# Mutating a minibinder against an NADPH-dependent FMN reductase-like protein

The target is an NADPH-dependent FMN reductase-like domain-containing protein from Propionibacteriales.

Target sequence: MTDTIVVISAGVGTPSSSLLLGEQLGKATQRVLAACKPVEVVSIELRTLATDLAHQLTTHVPSAALTEAYGTVGRAVGVIVVSPVFNASYSGLFKMFFDLMDEGVMAGRPVLLAATGGSARHSLVIATAMLPLFHYLKAAVTPTGVFAATADWGDSAGQLRSRIESAGREFAQLVAEHPGAPAHDEFGGDIDFADLLRGA

Starting binder sequence: SAERRRRENRALVAEVRRLLAERAALGGRDDSPELQYVLREFARYLRDGRMTPTRVMLFRALADFLRAMIAEGRAEQRRQ

A model of the two together, with the target as the first chain:
């Protein structure tokens, strides 16, 4: 089985800048990981799941489409999450997906946070809204998130492209270090990497 | 590795300080709750010297935000 990077996009438009950003981040990550092992990038567009999300949230009846989406996330070696900024936060659609996700699915899983919006003035949404959510879910969040403003797509300076490549390299490194094998076996004991990292 | 991490943290803090000064020189102001929260955390770091993984993430985001705002302010000035 080929390992999978999953892009979760909460973009509501067609075409979606959130999906485009997520796919570019996925490709940047994939390019770096290819030196180690083949990795596939799979995208989940939450807008296509909107009715299922609302229905499952209010009735607690599982949807086949949502069950499949959550299974895909549960098998991912890394997850890239991208939300448009709505009212200074991630979108409601974004939140509903994670509200219905089983609590342990994201624990220890490498995550790259990204957001899109009309202006870079909203870029702190990643650190102030998204990060607390994924910290609560116990995800292994890569330190660099990526925000893409509308102007970044037309900017010939390439600043967004550089940020995407840098974040992709950082995320690939985190994914390559993913604790798919017991860490104590690799290091011969009870050294707790999480405690060392938190204590930094 | 720990030595490398400490060097990177010092460089990040220095960069944030530089960007804050540059933004102030351009006359930019932004008092959003998000910015104020991150600025308070930065101020607390300057007092206690404790760099946590969460603070690294916040300060990296602050640096990116400040760079974007400075660039936007310079583009606006050129148009005037």
């Amino acid at each position: 089985m080929t390992d999978t990077i999953v892009v979760i996009s909460a973009g509501v438009g067609t075409p979606s800048s959130s999906l485009l950003l997520g796919e570019q981040l996925g490709k940047a990550t994939q390019r770096v990981l290819a030196a180690c092992k083949p990795v596939e990038v799979v995208s989940i567009e939450l807008r296509t799941l909107a009715t299922d999300l609302a229905h499952q949230l209010t009735t607690h009846v599982p949807s086949a489409a949502l069950t499949e989406a959550y299974g895909t996330v549960g098998r991912a070696v890394g997850v890239i999450v991208v939300s448009p900024v709505f009212n200074a936060s991630y979108s409601g659609l974004f939140k509903m997906f994670f509200d219905l996700m089983d609590e342990g699915v994201m624990a220890g899983r490498p995550v790259l946070l990204a957001a899109t919006g009309g202006s870079a003035r909203h870029s702190l949404v990643i650190a102030t809204a998204m990060l607390p959510l994924f910290h609560y879910l116990k995800a292994a969040v890569t330190p660099t998130g990526v925000f893409a403003a509308t102007a970044d797509w037309g900017d010939s300076a390439g600043q967004l492209r550089s940020r995407i490549e840098s974040a992709g390299r950082e995320f690939a490194q985190l994914v390559a270090e993913h604790p798919g094998a017991p860490a104590h076996d690799e290091f011969g004991g009870d050294i707790d990497f999480a405690d060392l990292l938190r204590g930094a | 590795s720990a030595e490398r991490r400490r060097r990177e943290n010092r460089a990040l803090v220095a960069e944030v300080r530089r960007l804050l000064a540059e933004r102030a020189a351009l006359g930019g102001r932004d008092d959003s709750p998000e910015l104020q929260y991150v600025l308070r955390e930065f101020a607390r770091y300057l007092r206690d010297g404790r760099m946590t993984p969460t603070r690294v993430m916040l300060f990296r985001a602050l640096a990116d935000f400040l760079r974007a705002m400075i660039a936007e302010g310079r583009a606006e000035q050129r148009r005037q």

Every structure and binding effect described here is a computational prediction, not a measurement.

## Mutant 1: T52S

Our model suggests that T52S has little effect on recognition of the target. Binder position 52 lies in a loop, where neither threonine nor serine makes a lasting target contact. The mutation removes only a methyl group, which the interface apparently does not use. The starting design remains the template.

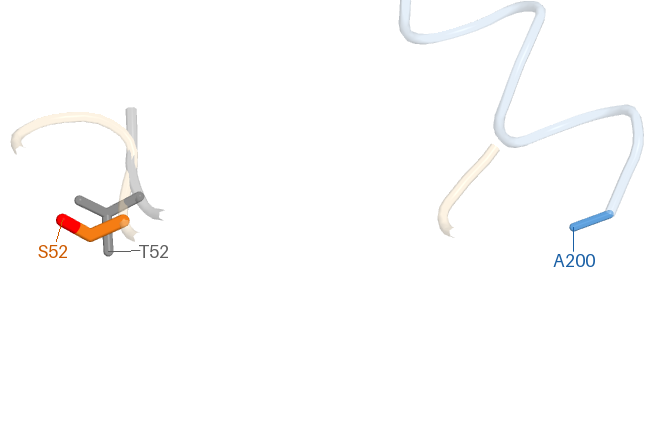
T52S near target A200, with the old side chain in gray, the new one in orange and the target in blue. In every panel, a dashed line is a polar contact in that particular model; only those that persist from model to model count as bonds in the text.

## Mutant 2: L58Y

With L58Y, the complex is predicted to form about as readily as with the template. On binder helix 3, L58 rests against target A127; tyrosine keeps that contact and also reaches target L131. There seems to be room for a ring, but the added contact brings no evident gain, and L58 stays.

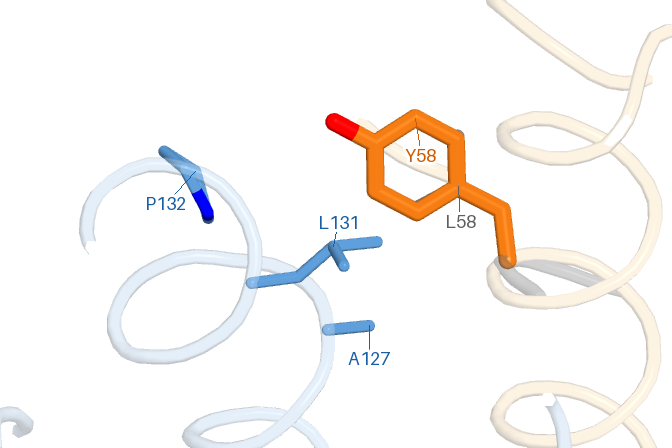
L58Y with target A127, L131 and P132.

## Mutant 3: L35M

Predicted binding under L35M is severely impaired. L35, on binder helix 2, sits against target L124, whereas the mutant cannot be placed reliably on the target. Both side chains are hydrophobic, so shape may be the issue: branched leucine probably fits where the longer, more flexible methionine does not. The template keeps L35.

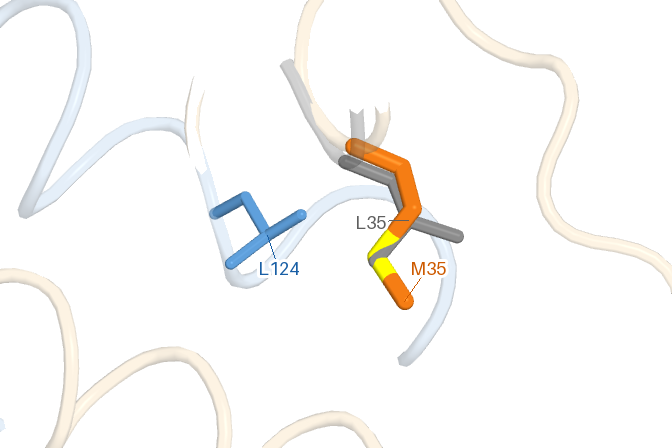
L35M beside target L124.

## Mutant 4: F65V

For F65V, the model expects binding to fall sharply. The ring of F65, on binder helix 3, lies against target R121 and L124. With valine, no well-defined complex emerges. Its short side chain likely cannot span the leucine and the nonpolar stem of the arginine as a ring can. F65 is retained.

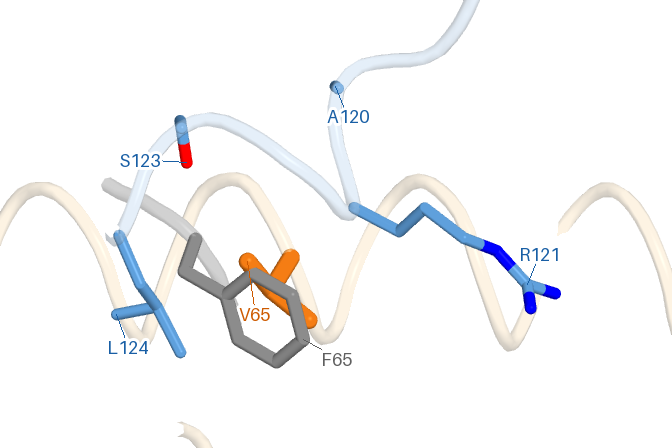
F65V with target A120, R121, S123 and L124.

## Mutant 5: L62K

Our model suggests that L62K greatly hinders recognition of the target. L62, on binder helix 3, only grazes target L124, yet lysine leaves the binder's placement uncertain. So light a contact hardly explains the loss. The new charge may be poorly tolerated beside a nonpolar patch, or it may disturb packing between the binder's helices. The mutation is dropped.

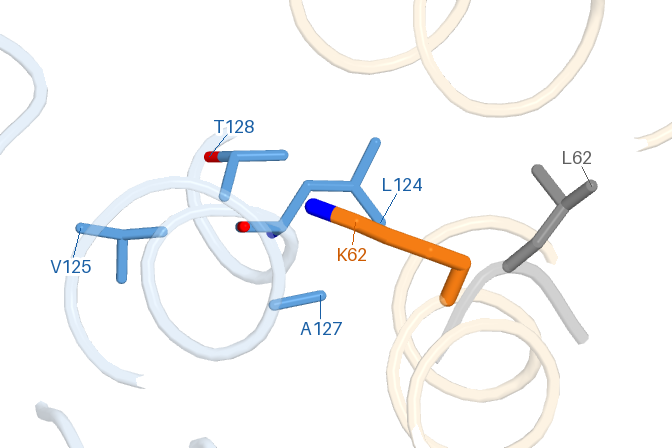
L62K laid onto the template's pose, with target L124, V125, A127 and T128.

## Mutant 6: R23Y

With R23Y, the complex is expected to form more readily. Position 23 is on binder helix 1, and neither arginine nor tyrosine holds a contact with the target, so the contacts do not explain the gain. An indirect effect on the binder's fold is possible. R23Y is carried forward into the template.

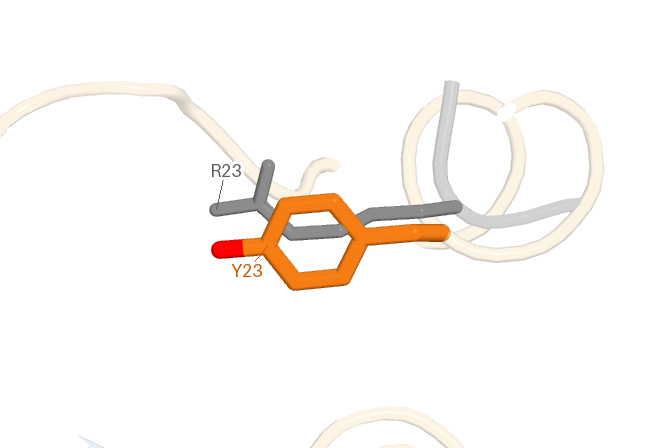
R23Y, with no target residue close enough to be drawn.

## Mutant 7: V38A

Modelled binding under V38A is impaired relative to the new template. V38, on binder helix 2, brushes target L124 and T128, while alanine reaches only L124. Binder M57 also loses its contact with target V141. Valine's extra bulk may therefore support the interface beyond its own light contacts. V38 stays.

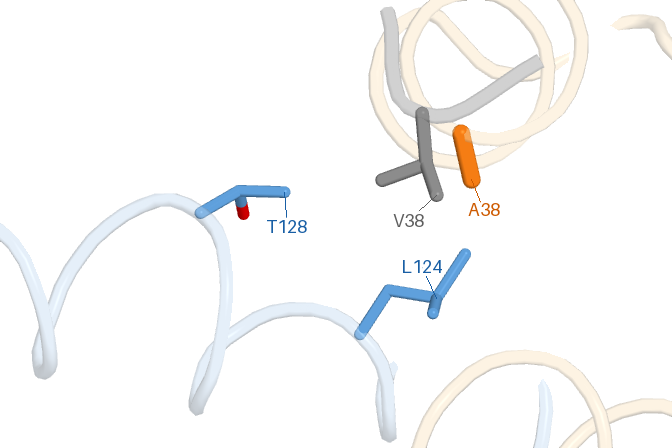
V38A with target L124 and T128.

## Mutant 8: T54Q

For T54Q, the model expects binding to fall. In the current template, T54 on binder helix 3 leans against target H135. Glutamine gives up that contact and only skims target L131. Compact threonine seems to suit the space beside the histidine better than a long, flexible amide does, and the template keeps it.

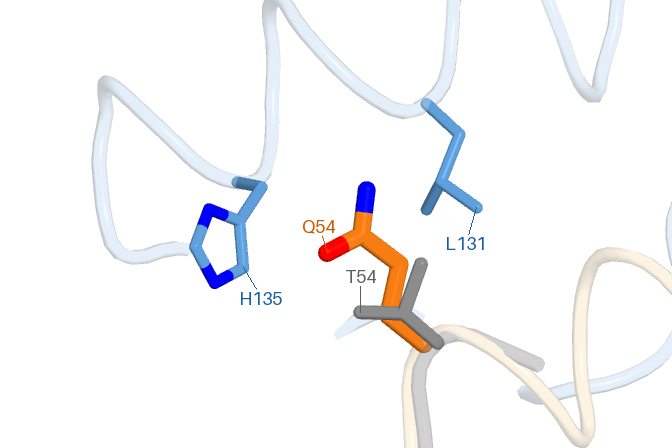
T54Q with target L131 and H135.

## Mutant 9: F65G

Our model suggests that F65G strongly hinders recognition of the target. Glycine removes the side chain that covers target R121 and L124, and the binder has no dependable bound position. As with valine, lost bulk is a likely cause; glycine may also loosen binder helix 3. The template is unchanged.

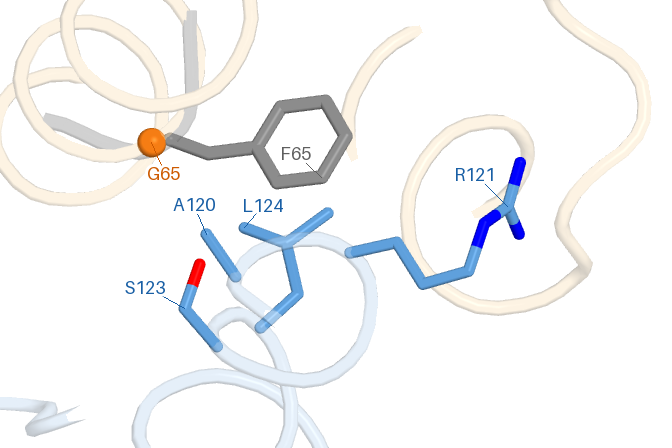
F65G laid onto the template's pose, with target A120, R121, S123 and L124.

## Mutant 10: M69R

With M69R, the complex is predicted to form much less readily. M69, on binder helix 3, nestles against target A120 and R121, but the mutant finds no convincing fit. Replacing a nonpolar side chain with a positive one next to target R121 plausibly costs packing and adds repulsion. M69 is kept.

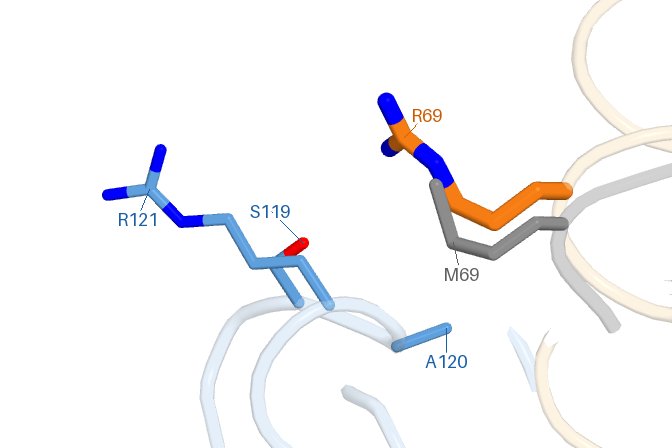
M69R with target S119, A120 and R121.

## Mutant 11: A61L

Predicted binding under A61L is improved. A61, on binder helix 3, makes only glancing contact with target L124 and A127. Leucine presses against target I126, A127 and G145, probably filling nonpolar space that alanine leaves open. Binder E34 loses its contact with target L124, apparently an affordable cost. A61L joins R23Y in the template.

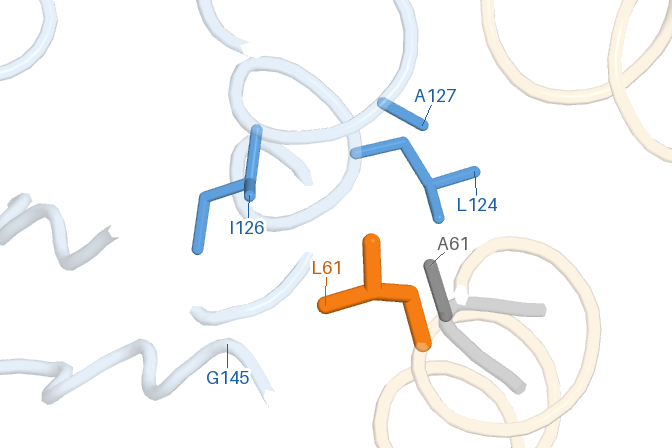
A61L with target L124, I126, A127 and G145.

## Mutant 12: M69D

For M69D, the model expects binding to drop steeply. Methionine's packing against target A120 and R121 gives way to a poorly defined complex, even though aspartate could in principle pair with the arginine. Since both charges fare badly here, the site seems to depend on uncharged packing, and repulsion alone cannot account for both results. M69 stays.

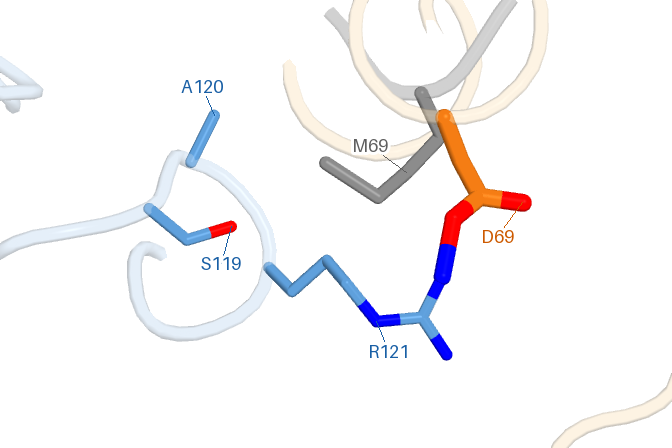
M69D with target S119, A120 and R121.

## Mutant 13: R60F

Our model suggests that R60F severely hinders recognition of the target. R60, on binder helix 3, forms a hydrogen bond to target T144 and a salt bridge with target E170. A phenylalanine side chain can supply neither, and the mutant's orientation on the target is unresolved. These polar links probably help hold the helix in register. The template retains R60.

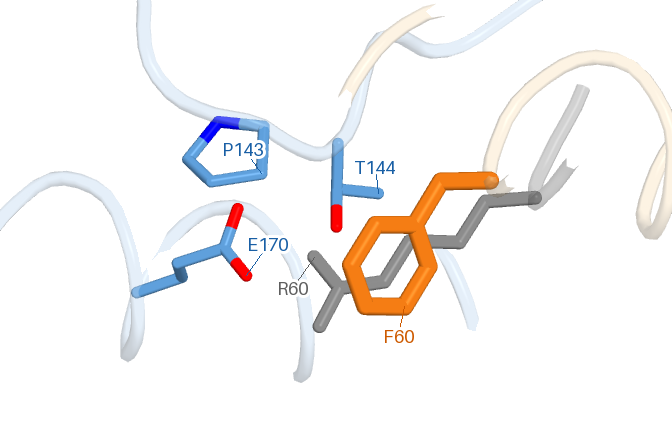
R60F with target P143, T144 and E170.

## Mutant 14: E34L

With E34L, the complex is expected to form far less readily. E34, on binder helix 2, lies against target T128, while the leucine mutant has no trustworthy placement. That contact alone does not explain so large an effect. The position may be partly exposed to water, or its negative charge may matter at longer range. E34 is kept.

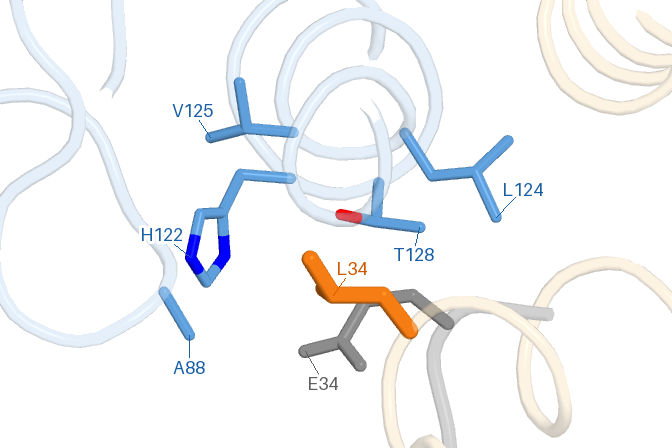
E34L with target A88, H122, L124, V125 and T128.

## Mutant 15: D64P

Computed binding under D64P is heavily impaired. Binder D64 only brushes target G145 and R163, but with proline the model cannot settle on a complex. The likely cause is the backbone: proline lacks the amide hydrogen used in helical hydrogen bonding and could distort helix 3 between binder L61 and F65. The mutation is discarded.

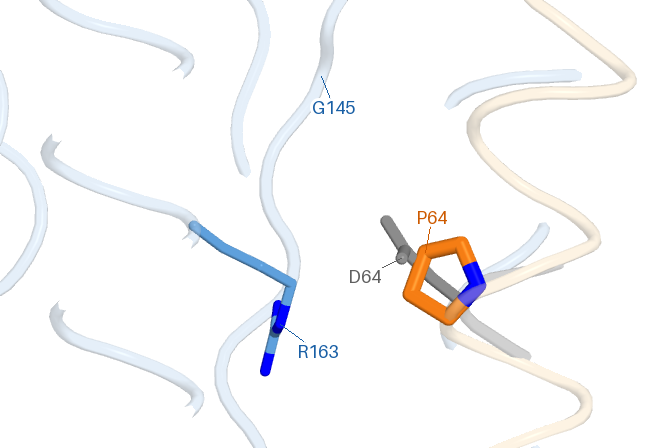
D64P laid onto the template's pose, with target G145 and R163.

## Mutant 16: M57F

For M57F, the model expects binding to rise. M57, on binder helix 3, contacts target L113, L131, V141 and P143. Phenylalanine gives up V141, keeps the others and adds target I126, T144 and G145. Nearby, binder L61 trades target G145 for L124. The broad, rigid ring appears to fill this largely nonpolar site between strand, helix and loop more fully. M57F joins R23Y+A61L in the template.

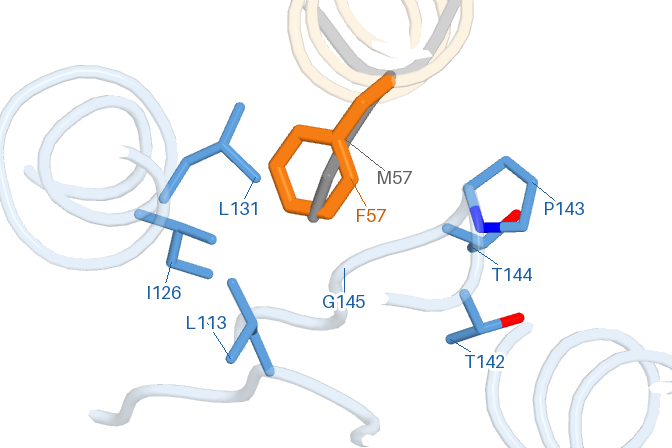
M57F with target L113, I126, L131, T142, P143, T144 and G145.

## Mutant 17: S1G

Our model suggests that S1G leaves recognition of the target essentially unchanged. Neither serine nor glycine at the binder's N-terminus stays in contact with the target, which is consistent with a neutral result. The template keeps S1.

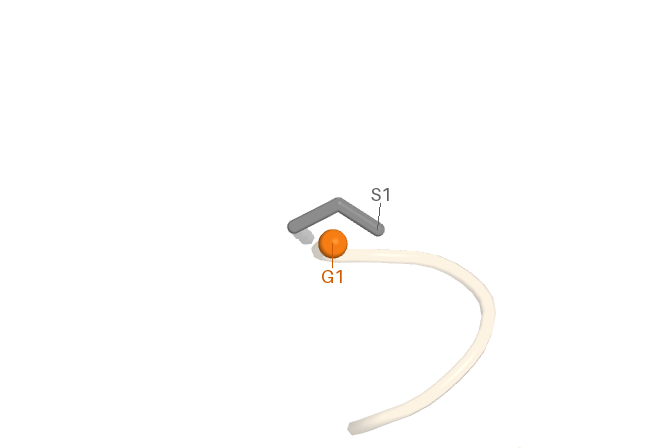
S1G, with no target residue near enough to be shown.

## Mutant 18: F65V

With F65V on the current template, the complex is again predicted to form far less readily. Removing the ring that rests on target R121 and L124 leaves the binder without a reliable placement. The added packing at binder positions 57 and 61 evidently does not compensate, so F65 stays.

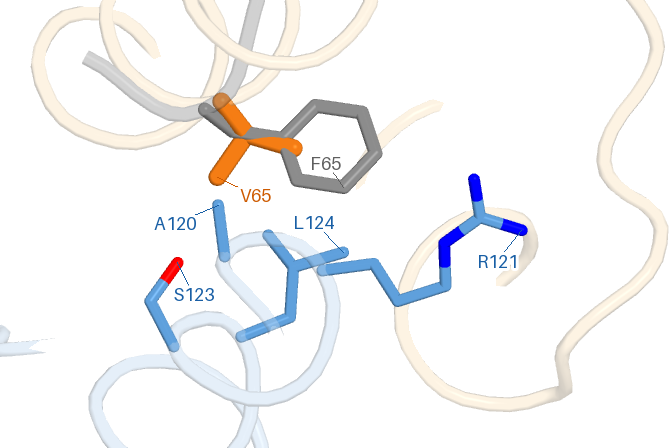
F65V on the updated template, with target A120, R121, S123 and L124.

## The final design

The best design overall is R23Y+M57F+A61L. It is predicted to bind far better than the starting design, and its interface is modelled with confidence.

Final binder sequence: SAERRRRENRALVAEVRRLLAEYAALGGRDDSPELQYVLREFARYLRDGRMTPTRVFLFRLLADFLRAMIAEGRAEQRRQ

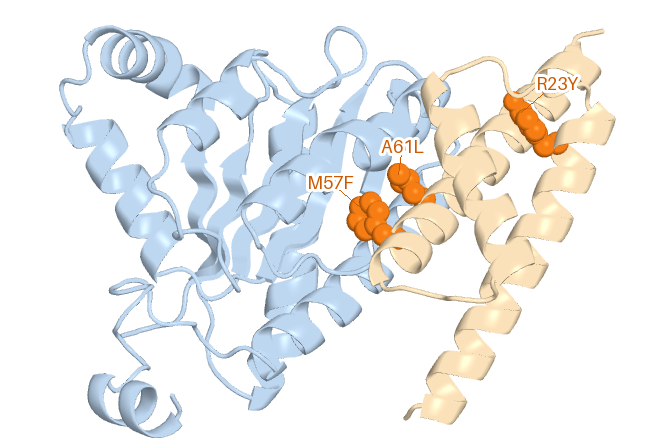
The final complex, with the target in pale blue, the binder in pale orange and the side chains changed by R23Y+M57F+A61L as orange spheres.

## What the predictions favor for this target

The predictions favor bulky nonpolar side chains along binder helix 3. F57 fits among target L113, I126, L131 and the P143–G145 loop, while L61 covers target L124, I126 and A127. Binder position 58 accepts leucine or tyrosine against target A127. Farther along, the model prefers the large ring of binder F65 on target R121 and L124, and uncharged M69 on target A120 and R121. Binder R60 supplies the polar anchor to target T144 and E170.

On binder helix 2, E34, L35 and Y37 together cover target L124 and T128. Glutamate is favored over leucine at 34, leucine over methionine at 35, and valine over alanine at nearby 38. Elsewhere in the binder, threonine is preferred to glutamine at 54, and tyrosine to arginine at 23, the latter without direct target contact.

The predictions argue against shrinking binder F65, placing either charge at 69 or lysine at 62, removing the polar links of R60, or putting proline at 64 within helix 3. Added hydrophobic bulk is favored where it appears to fill nonpolar space, as at binder positions 57 and 61, but not in place of the charged E34 or R60.